The target is the bacterial anaerobic ribonucleoside-triphosphate reductase-activating protein: MNTKLNIHAVIPSSRVNGPGARLVVFFQGCGRACPGCFNPETHSFGEREALLVDEIFKRLPKGQAEGITVSGGEPFAQKEGLSLLLKGARERALSTVVYTGFTIEELNKDEAAREALIYIDVLVDGPFIEQEKETTLLARGSSNQRLHFLTNRYTEEDFIMEGKVEVIIKADGAVVETGFSRAPLRAGLGR

The starting design is a minibinder of 63 residues: RRIRFKNFDDLTIYVYAESEEDAEEKAEAMLEEVREEQKEEFIFLSSKYDPEEERLTADFRRQ

The site centres on the target strand from K164 to K170. The binder's first strand pairs with it through backbone hydrogen bonds, while binder F5, F8, L11, V15 and M30 cover a hydrophobic surface formed by target V165, V167, I169 and V175. The binder's N-terminal loop follows target residues E177 to R182, and a later loop meets target P61 and K62. All structures and outcomes here are computed rather than measured, with each change judged by how a predictive model rates the interface.

## Trial 1: R35E

R35E is predicted to be neutral. Position 35 lies in the binder's helix, where neither arginine nor glutamate keeps a contact with the target, which probably explains why reversing the charge matters so little. The starting design remains the current lead.

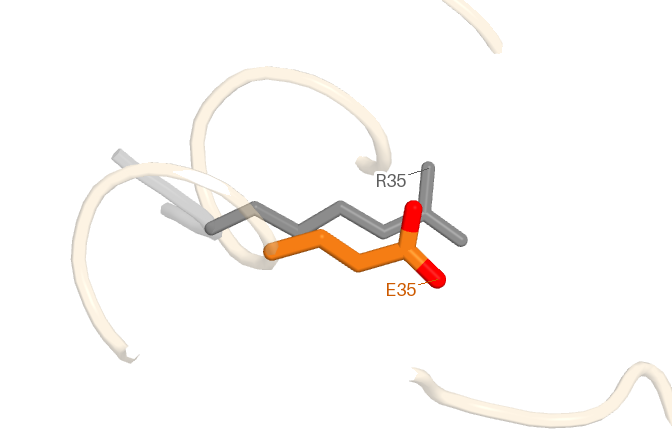
R35E, with the old side chain gray and the new one orange; target residues, blue in close-ups, are too distant to be drawn here. The close-ups each come from a single predicted structure, whose polar contacts are dashed; a bond that most other predictions lack is treated as absent in the text.

## Trial 2: F8Y

F8Y improves predicted binding. In the loop before the binder's first strand, tyrosine keeps phenylalanine's contacts with target G163 and V165 and also reaches S181. Its hydroxyl may suit this polar border of the hydrophobic surface. The loop also adjusts around target E177, which gains a hydrogen bond to the backbone of binder F5 and loses its salt bridge with binder R4. Y8 is carried forward.

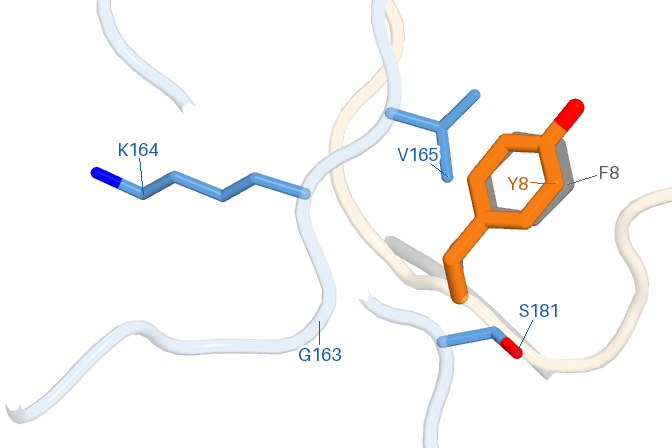
F8Y beside target G163, K164, V165 and S181.

## Trial 3: R1Y

R1Y ranks worse than the current lead and is dropped. The N-terminal arginine has no stable partner, whereas tyrosine lies against target V175 and E177 and hydrogen-bonds to the latter. Although binder R4 regains its salt bridge, binder R2 leaves target V175, F5 loses its backbone bond to target E177, and Y8 leaves target G163. Attaching the tip may disturb the rest of the loop.

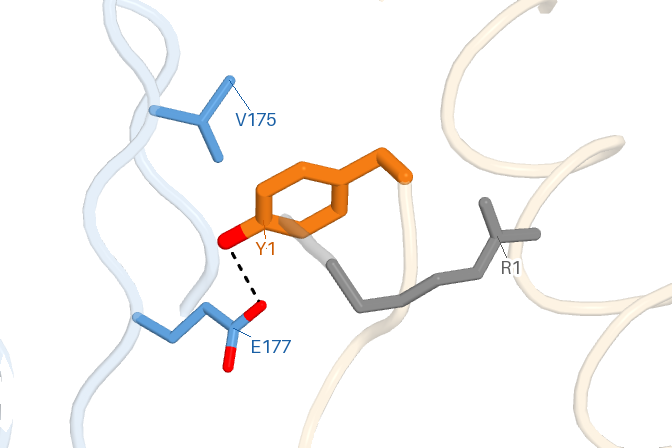
R1Y near target V175 and E177, with the old binder overlaid on the new pose.

## Trial 4: T12I

T12I is predicted to be deleterious and is not kept. This strand position retains its backbone bonds to target V165 and V167, and isoleucine adds contact with target K164 and E166. A nonpolar group may be a poor neighbour for these charged residues in this setting. The cost could also lie in the binder's loop, where F5 again loses its bond to target E177 and Y8 its contact with target G163.

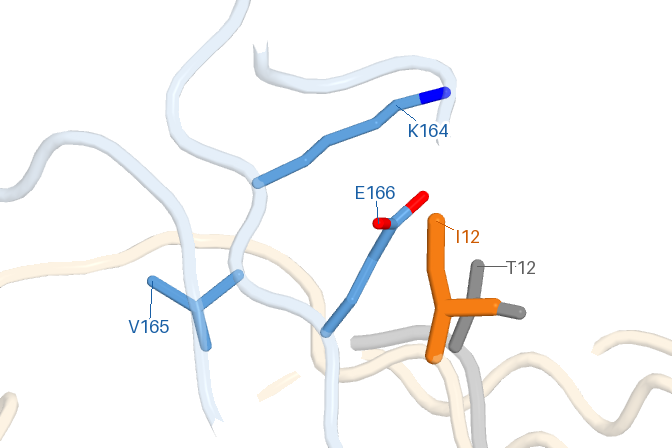
T12I beside target K164, V165 and E166.

## Trial 5: R1Y and T12I

With R1Y and T12I together, the modelled interaction gets much weaker. Binder Y1 again engages target V175 and E177, and binder I12 touches target E166. Meanwhile binder R2 and I3 lose contact with target V175 and V167, respectively, and binder F5 loses its backbone bond. The separate penalties appear to accumulate, and the current lead stands.

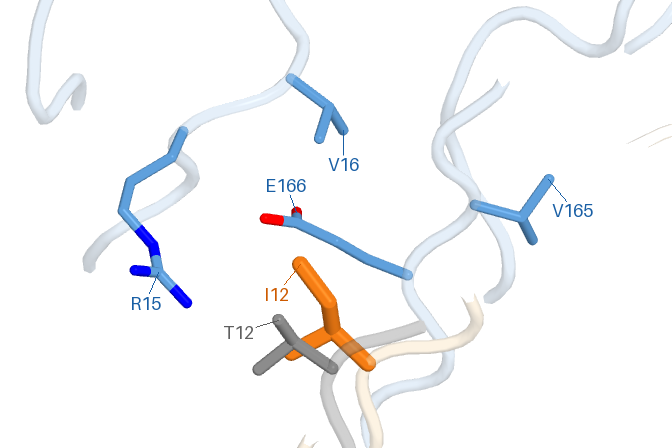
T12I with target R15, V16, V165 and E166.

## Trial 6: T12I and Y14Q

Pairing T12I with Y14Q is predicted to be beneficial. The two side chains sit on the same face of the binder's strand. Glutamine preserves tyrosine's backbone pairing, hydrogen bond to target E166 and contact with target I168, and adds a hydrogen bond to the backbone of target S13. Binder I12 now touches target R15 as well as E166, and binder D59 forms a salt bridge with that arginine.

Since T12I alone ranks worse, Y14Q makes the difference in this background, perhaps because a slimmer, polar side chain accommodates the target loop around S13. Whether Q14 needs I12 is untested. Both changes enter the current lead.

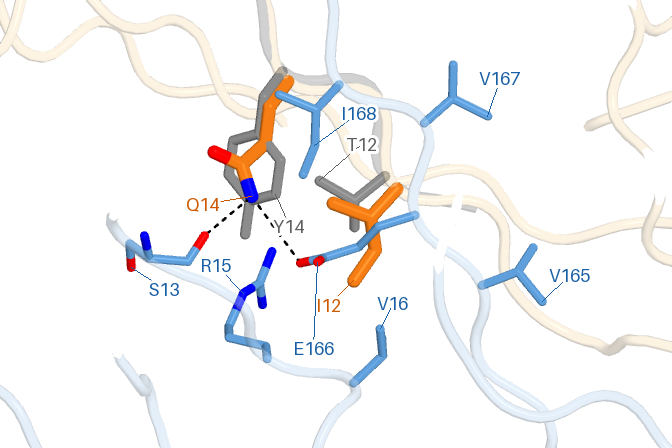
Y14Q and T12I among target S13, R15, V16 and V165 to I168.

## Trial 7: Y8F

The reversal Y8F leaves predicted binding about unchanged. In the current lead, Y8 rests only on target V165, while phenylalanine touches both V165 and G163. Tyrosine's earlier advantage seems to depend on context, consistent with its contact to target S181 being absent here. Y8 stays.

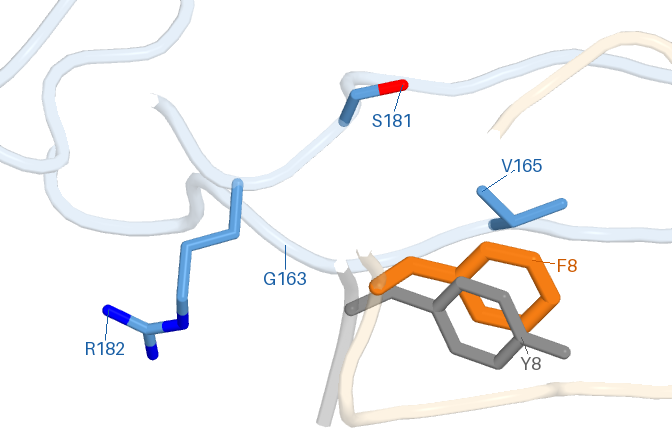
Y8F with target G163, V165, S181 and R182.

## Trial 8: D9N

D9N ranks about level with the current lead. Just before the binder's strand, aspartate forms a salt bridge with target R182. Asparagine substitutes a hydrogen bond, adds another to the backbone of target E162, and preserves the backbone pairing with target G163. The exchange appears roughly even, and D9 is retained.

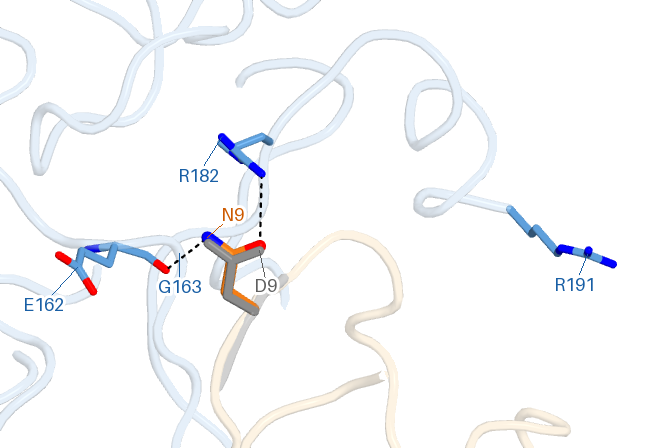
D9N near target E162, G163, R182 and R191.

## Trial 9: E21G and E53D

E21G with E53D is predicted to be neutral, and neither is adopted. Binder position 21, in the helix, has no lasting target contact before or after. In the binder's later loop, aspartate keeps glutamate's contact with target P61 and its bond to the K62 backbone, while adding packing against target K62 and a bond to the G63 backbone. This pair alone cannot show whether the changes are each neutral or cancel out.

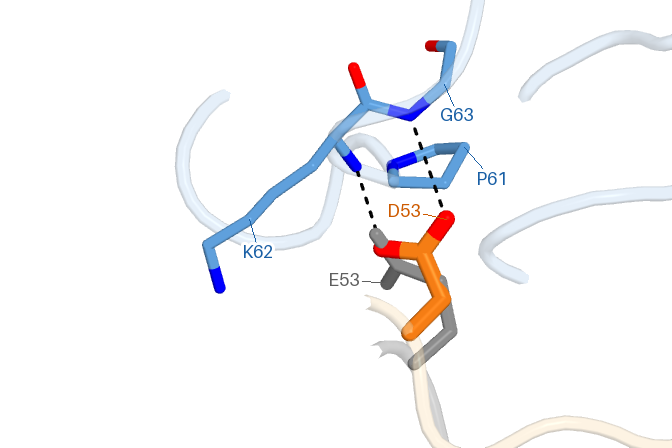
E53D beside target P61, K62 and G63.

## Trial 10: Q14F

Q14F greatly reduces predicted binding. The strand pairing survives and the ring lies against target E166 and I168, but phenylalanine cannot make glutamine's side-chain hydrogen bonds to target S13 and E166. Binder I12 also loses touch with target R15. Hydrophobic packing seems a poor substitute for these polar contacts, so Q14 stays.

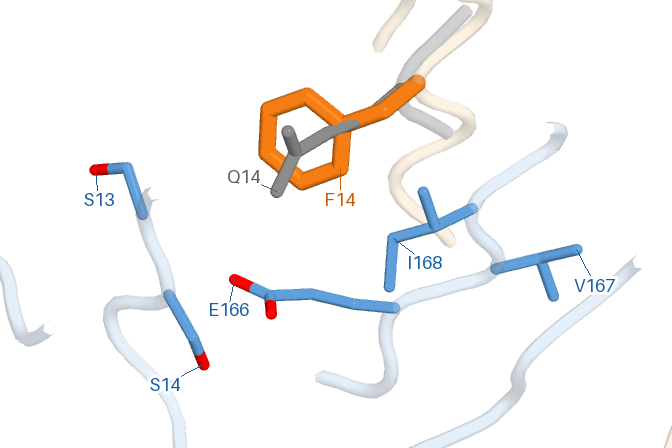
Q14F with target S13, S14, E166, V167 and I168.

## Trial 11: E53D

On its own, E53D leaves the modelled interaction about as strong as before. The shorter acid makes the same additional contacts with target K62 and G63 as in trial 9, again without benefit. Either acid appears to suit this loop, which also suggests that E21G has little effect. The current lead keeps E53.

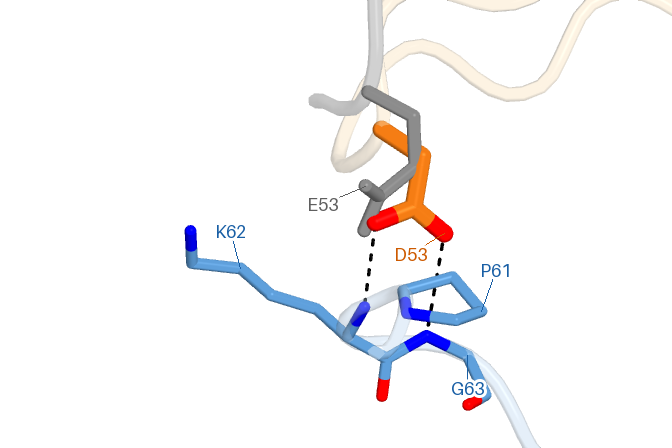
E53D and the target residues P61, K62 and G63.

## Trial 12: Q14W

Q14W is predicted to be deleterious and is set aside. Tryptophan contacts target S13, S14, E166 and I168 and still hydrogen-bonds to E166, but the bond to the target S13 backbone is gone. Keeping the E166 bond may be why it costs less than phenylalanine. Of the residues tried here, only glutamine bonds to that backbone, a plausible reason for its advantage.

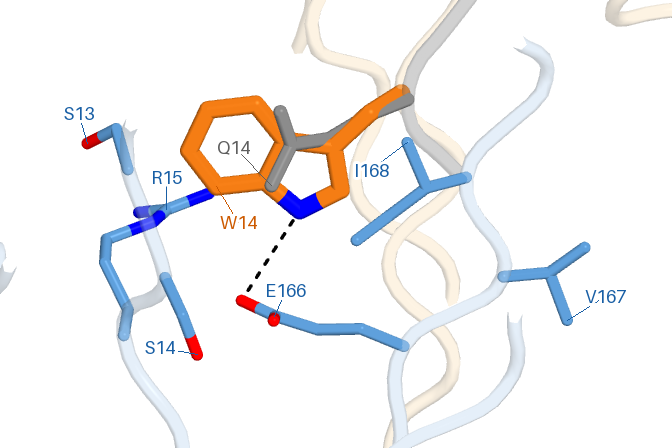
Q14W among target S13 to R15 and E166 to I168.

## Trial 13: N7Y

Predicted binding is essentially unchanged by N7Y. This loop residue gives up its packing and hydrogen bond with target A183 and instead meets target P184. Its backbone bond and packing with target R182 persist, and may matter more than the identity of the side chain. N7 is retained.

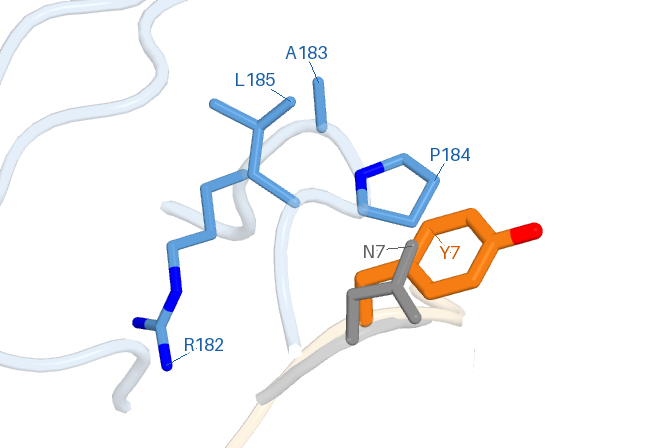
N7Y beside target R182, A183, P184 and L185.

## Trial 14: R2Y

R2Y ranks about the same as the current lead and is not taken up. Near the binder's N terminus, arginine only grazes target E177, and tyrosine makes similarly faint contact with target E41. Neither side chain appears to carry much of the interface.

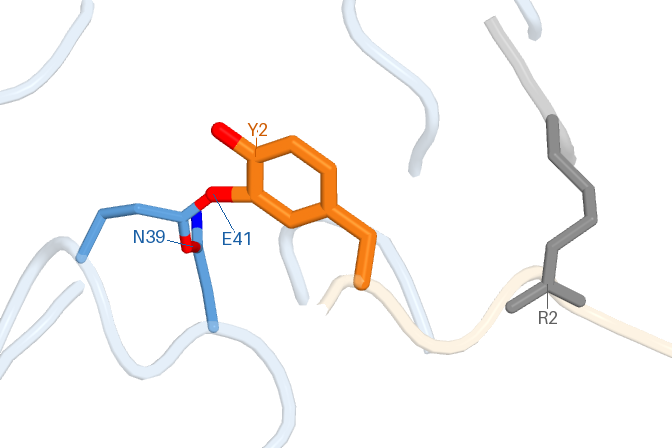
R2Y near target N39 and E41, with the old binder overlaid on the new pose.

## Trial 15: I3V and Y8M

Together, I3V and Y8M are predicted to be neutral. In the binder's N-terminal loop, isoleucine contacts target V167 and E177 and bonds to E177 through its backbone, whereas the smaller valine merely brushes E177. Methionine covers target V165 as tyrosine does, hinting that a ring is not essential there. The contacts do not explain why the losses at position 3 carry no net cost. Neither change is kept.

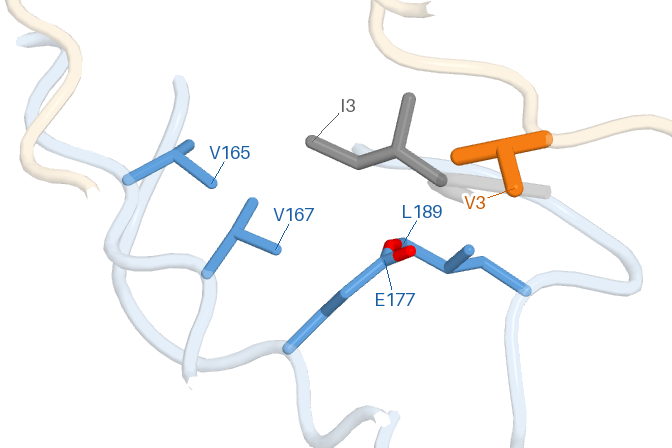
I3V with target V165, V167, E177 and L189.

## Trial 16: I3W

I3W makes little difference to predicted binding. Tryptophan keeps the contacts with target V167 and E177 and extends to V175, but the backbone bond to E177 disappears. Wider hydrophobic coverage may simply offset that loss. The current lead is unchanged.

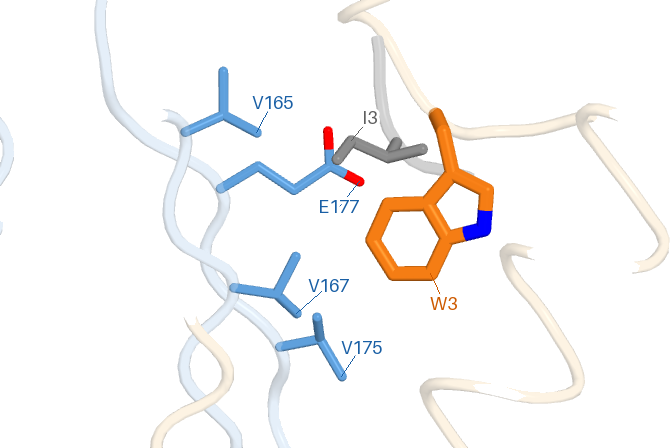
I3W beside target V165, V167, V175 and E177.

## Trial 17: Q14W and E53I

Q14W combined with E53I ranks far worse, and both are discarded. Tryptophan again lacks the bond to the target S13 backbone. Isoleucine cannot replace glutamate's hydrogen bond to the target K62 backbone and also loses target P61, while neighbouring binder E52 lets go of K62. The drop exceeds that for Q14W alone, suggesting that releasing this loop adds a cost, although E53I is not tested by itself.

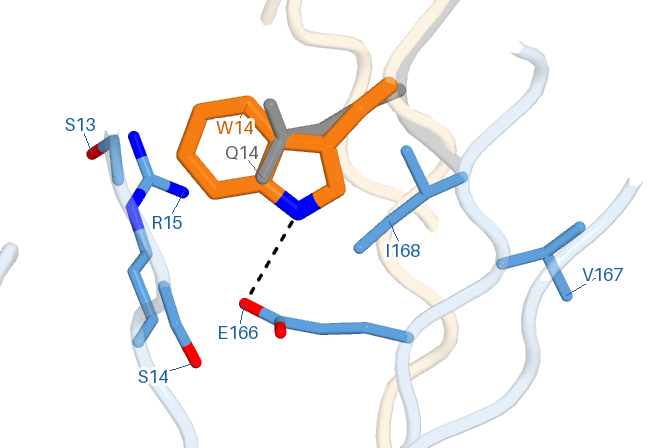
Q14W with target S13, S14, R15 and E166 to I168.

## Trial 18: I3L

With I3L, the modelled interaction gets stronger. Leucine lies against target V167 and E177 as isoleucine does. Its own backbone bond to E177 is lost, but binder F5 gains one, and binder Y8 recovers its contacts with target G163 and S181. Moving the side chain's branch point away from the backbone may let the whole loop settle better, in a way that valine and tryptophan do not. L3 is carried forward.

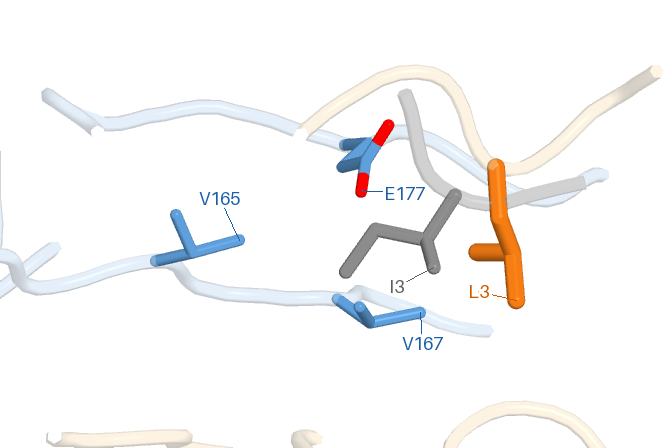
I3L beside target V165, V167 and E177.

## What the target wants

The best design overall carries I3L, F8Y, T12I and Y14Q: RRLRFKNYDDLIIQVYAESEEDAEEKAEAMLEEVREEQKEEFIFLSSKYDPEEERLTADFRRQ

It ranks far better than the starting design, and its interface is predicted with confidence.

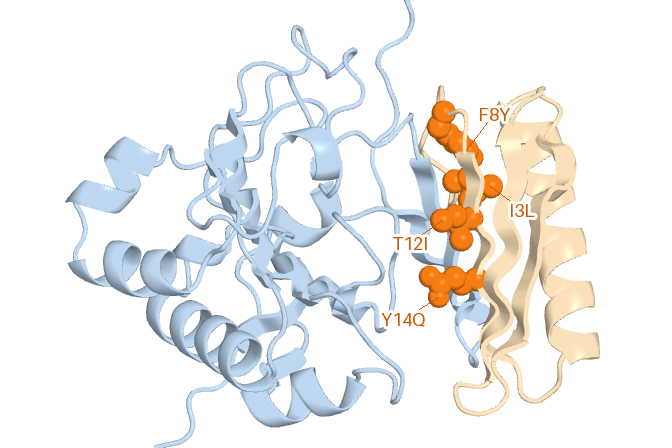
The final complex, with the target pale blue, the binder pale orange and the side chains that differ from the start as orange spheres.

The predictions favor a binder whose residues 9 to 16 pair, backbone to backbone, with target G163 to I169. Beside that pairing, binder L3, F5, Y8, V15 and M30 cover the target's hydrophobic surface, and binder Y16 lies over target I168 to A171. Positions 5, 15, 16 and 30 are never varied, so their importance is inferred from contacts alone. Leucine is the best residue tried at position 3, while position 8 appears to accept several sizeable side chains that cover target V165.

Around this core, the predictions favor well-placed polar groups. The clearest is glutamine at binder position 14, bridging target E166 and the S13 backbone; isoleucine at 12 features in an improvement only alongside it. Either acid at binder position 53 holds the target K62 backbone, and aspartate or asparagine at 9 engages target R182.

The changes to avoid, on these predictions, are an aromatic replacement for Q14, tyrosine at position 1 and probably a hydrophobic residue at 53. Extra contact is not enough by itself, since a larger side chain can touch more of the target while costing the hydrogen bonds and neighbouring contacts that seem to hold the binder in place.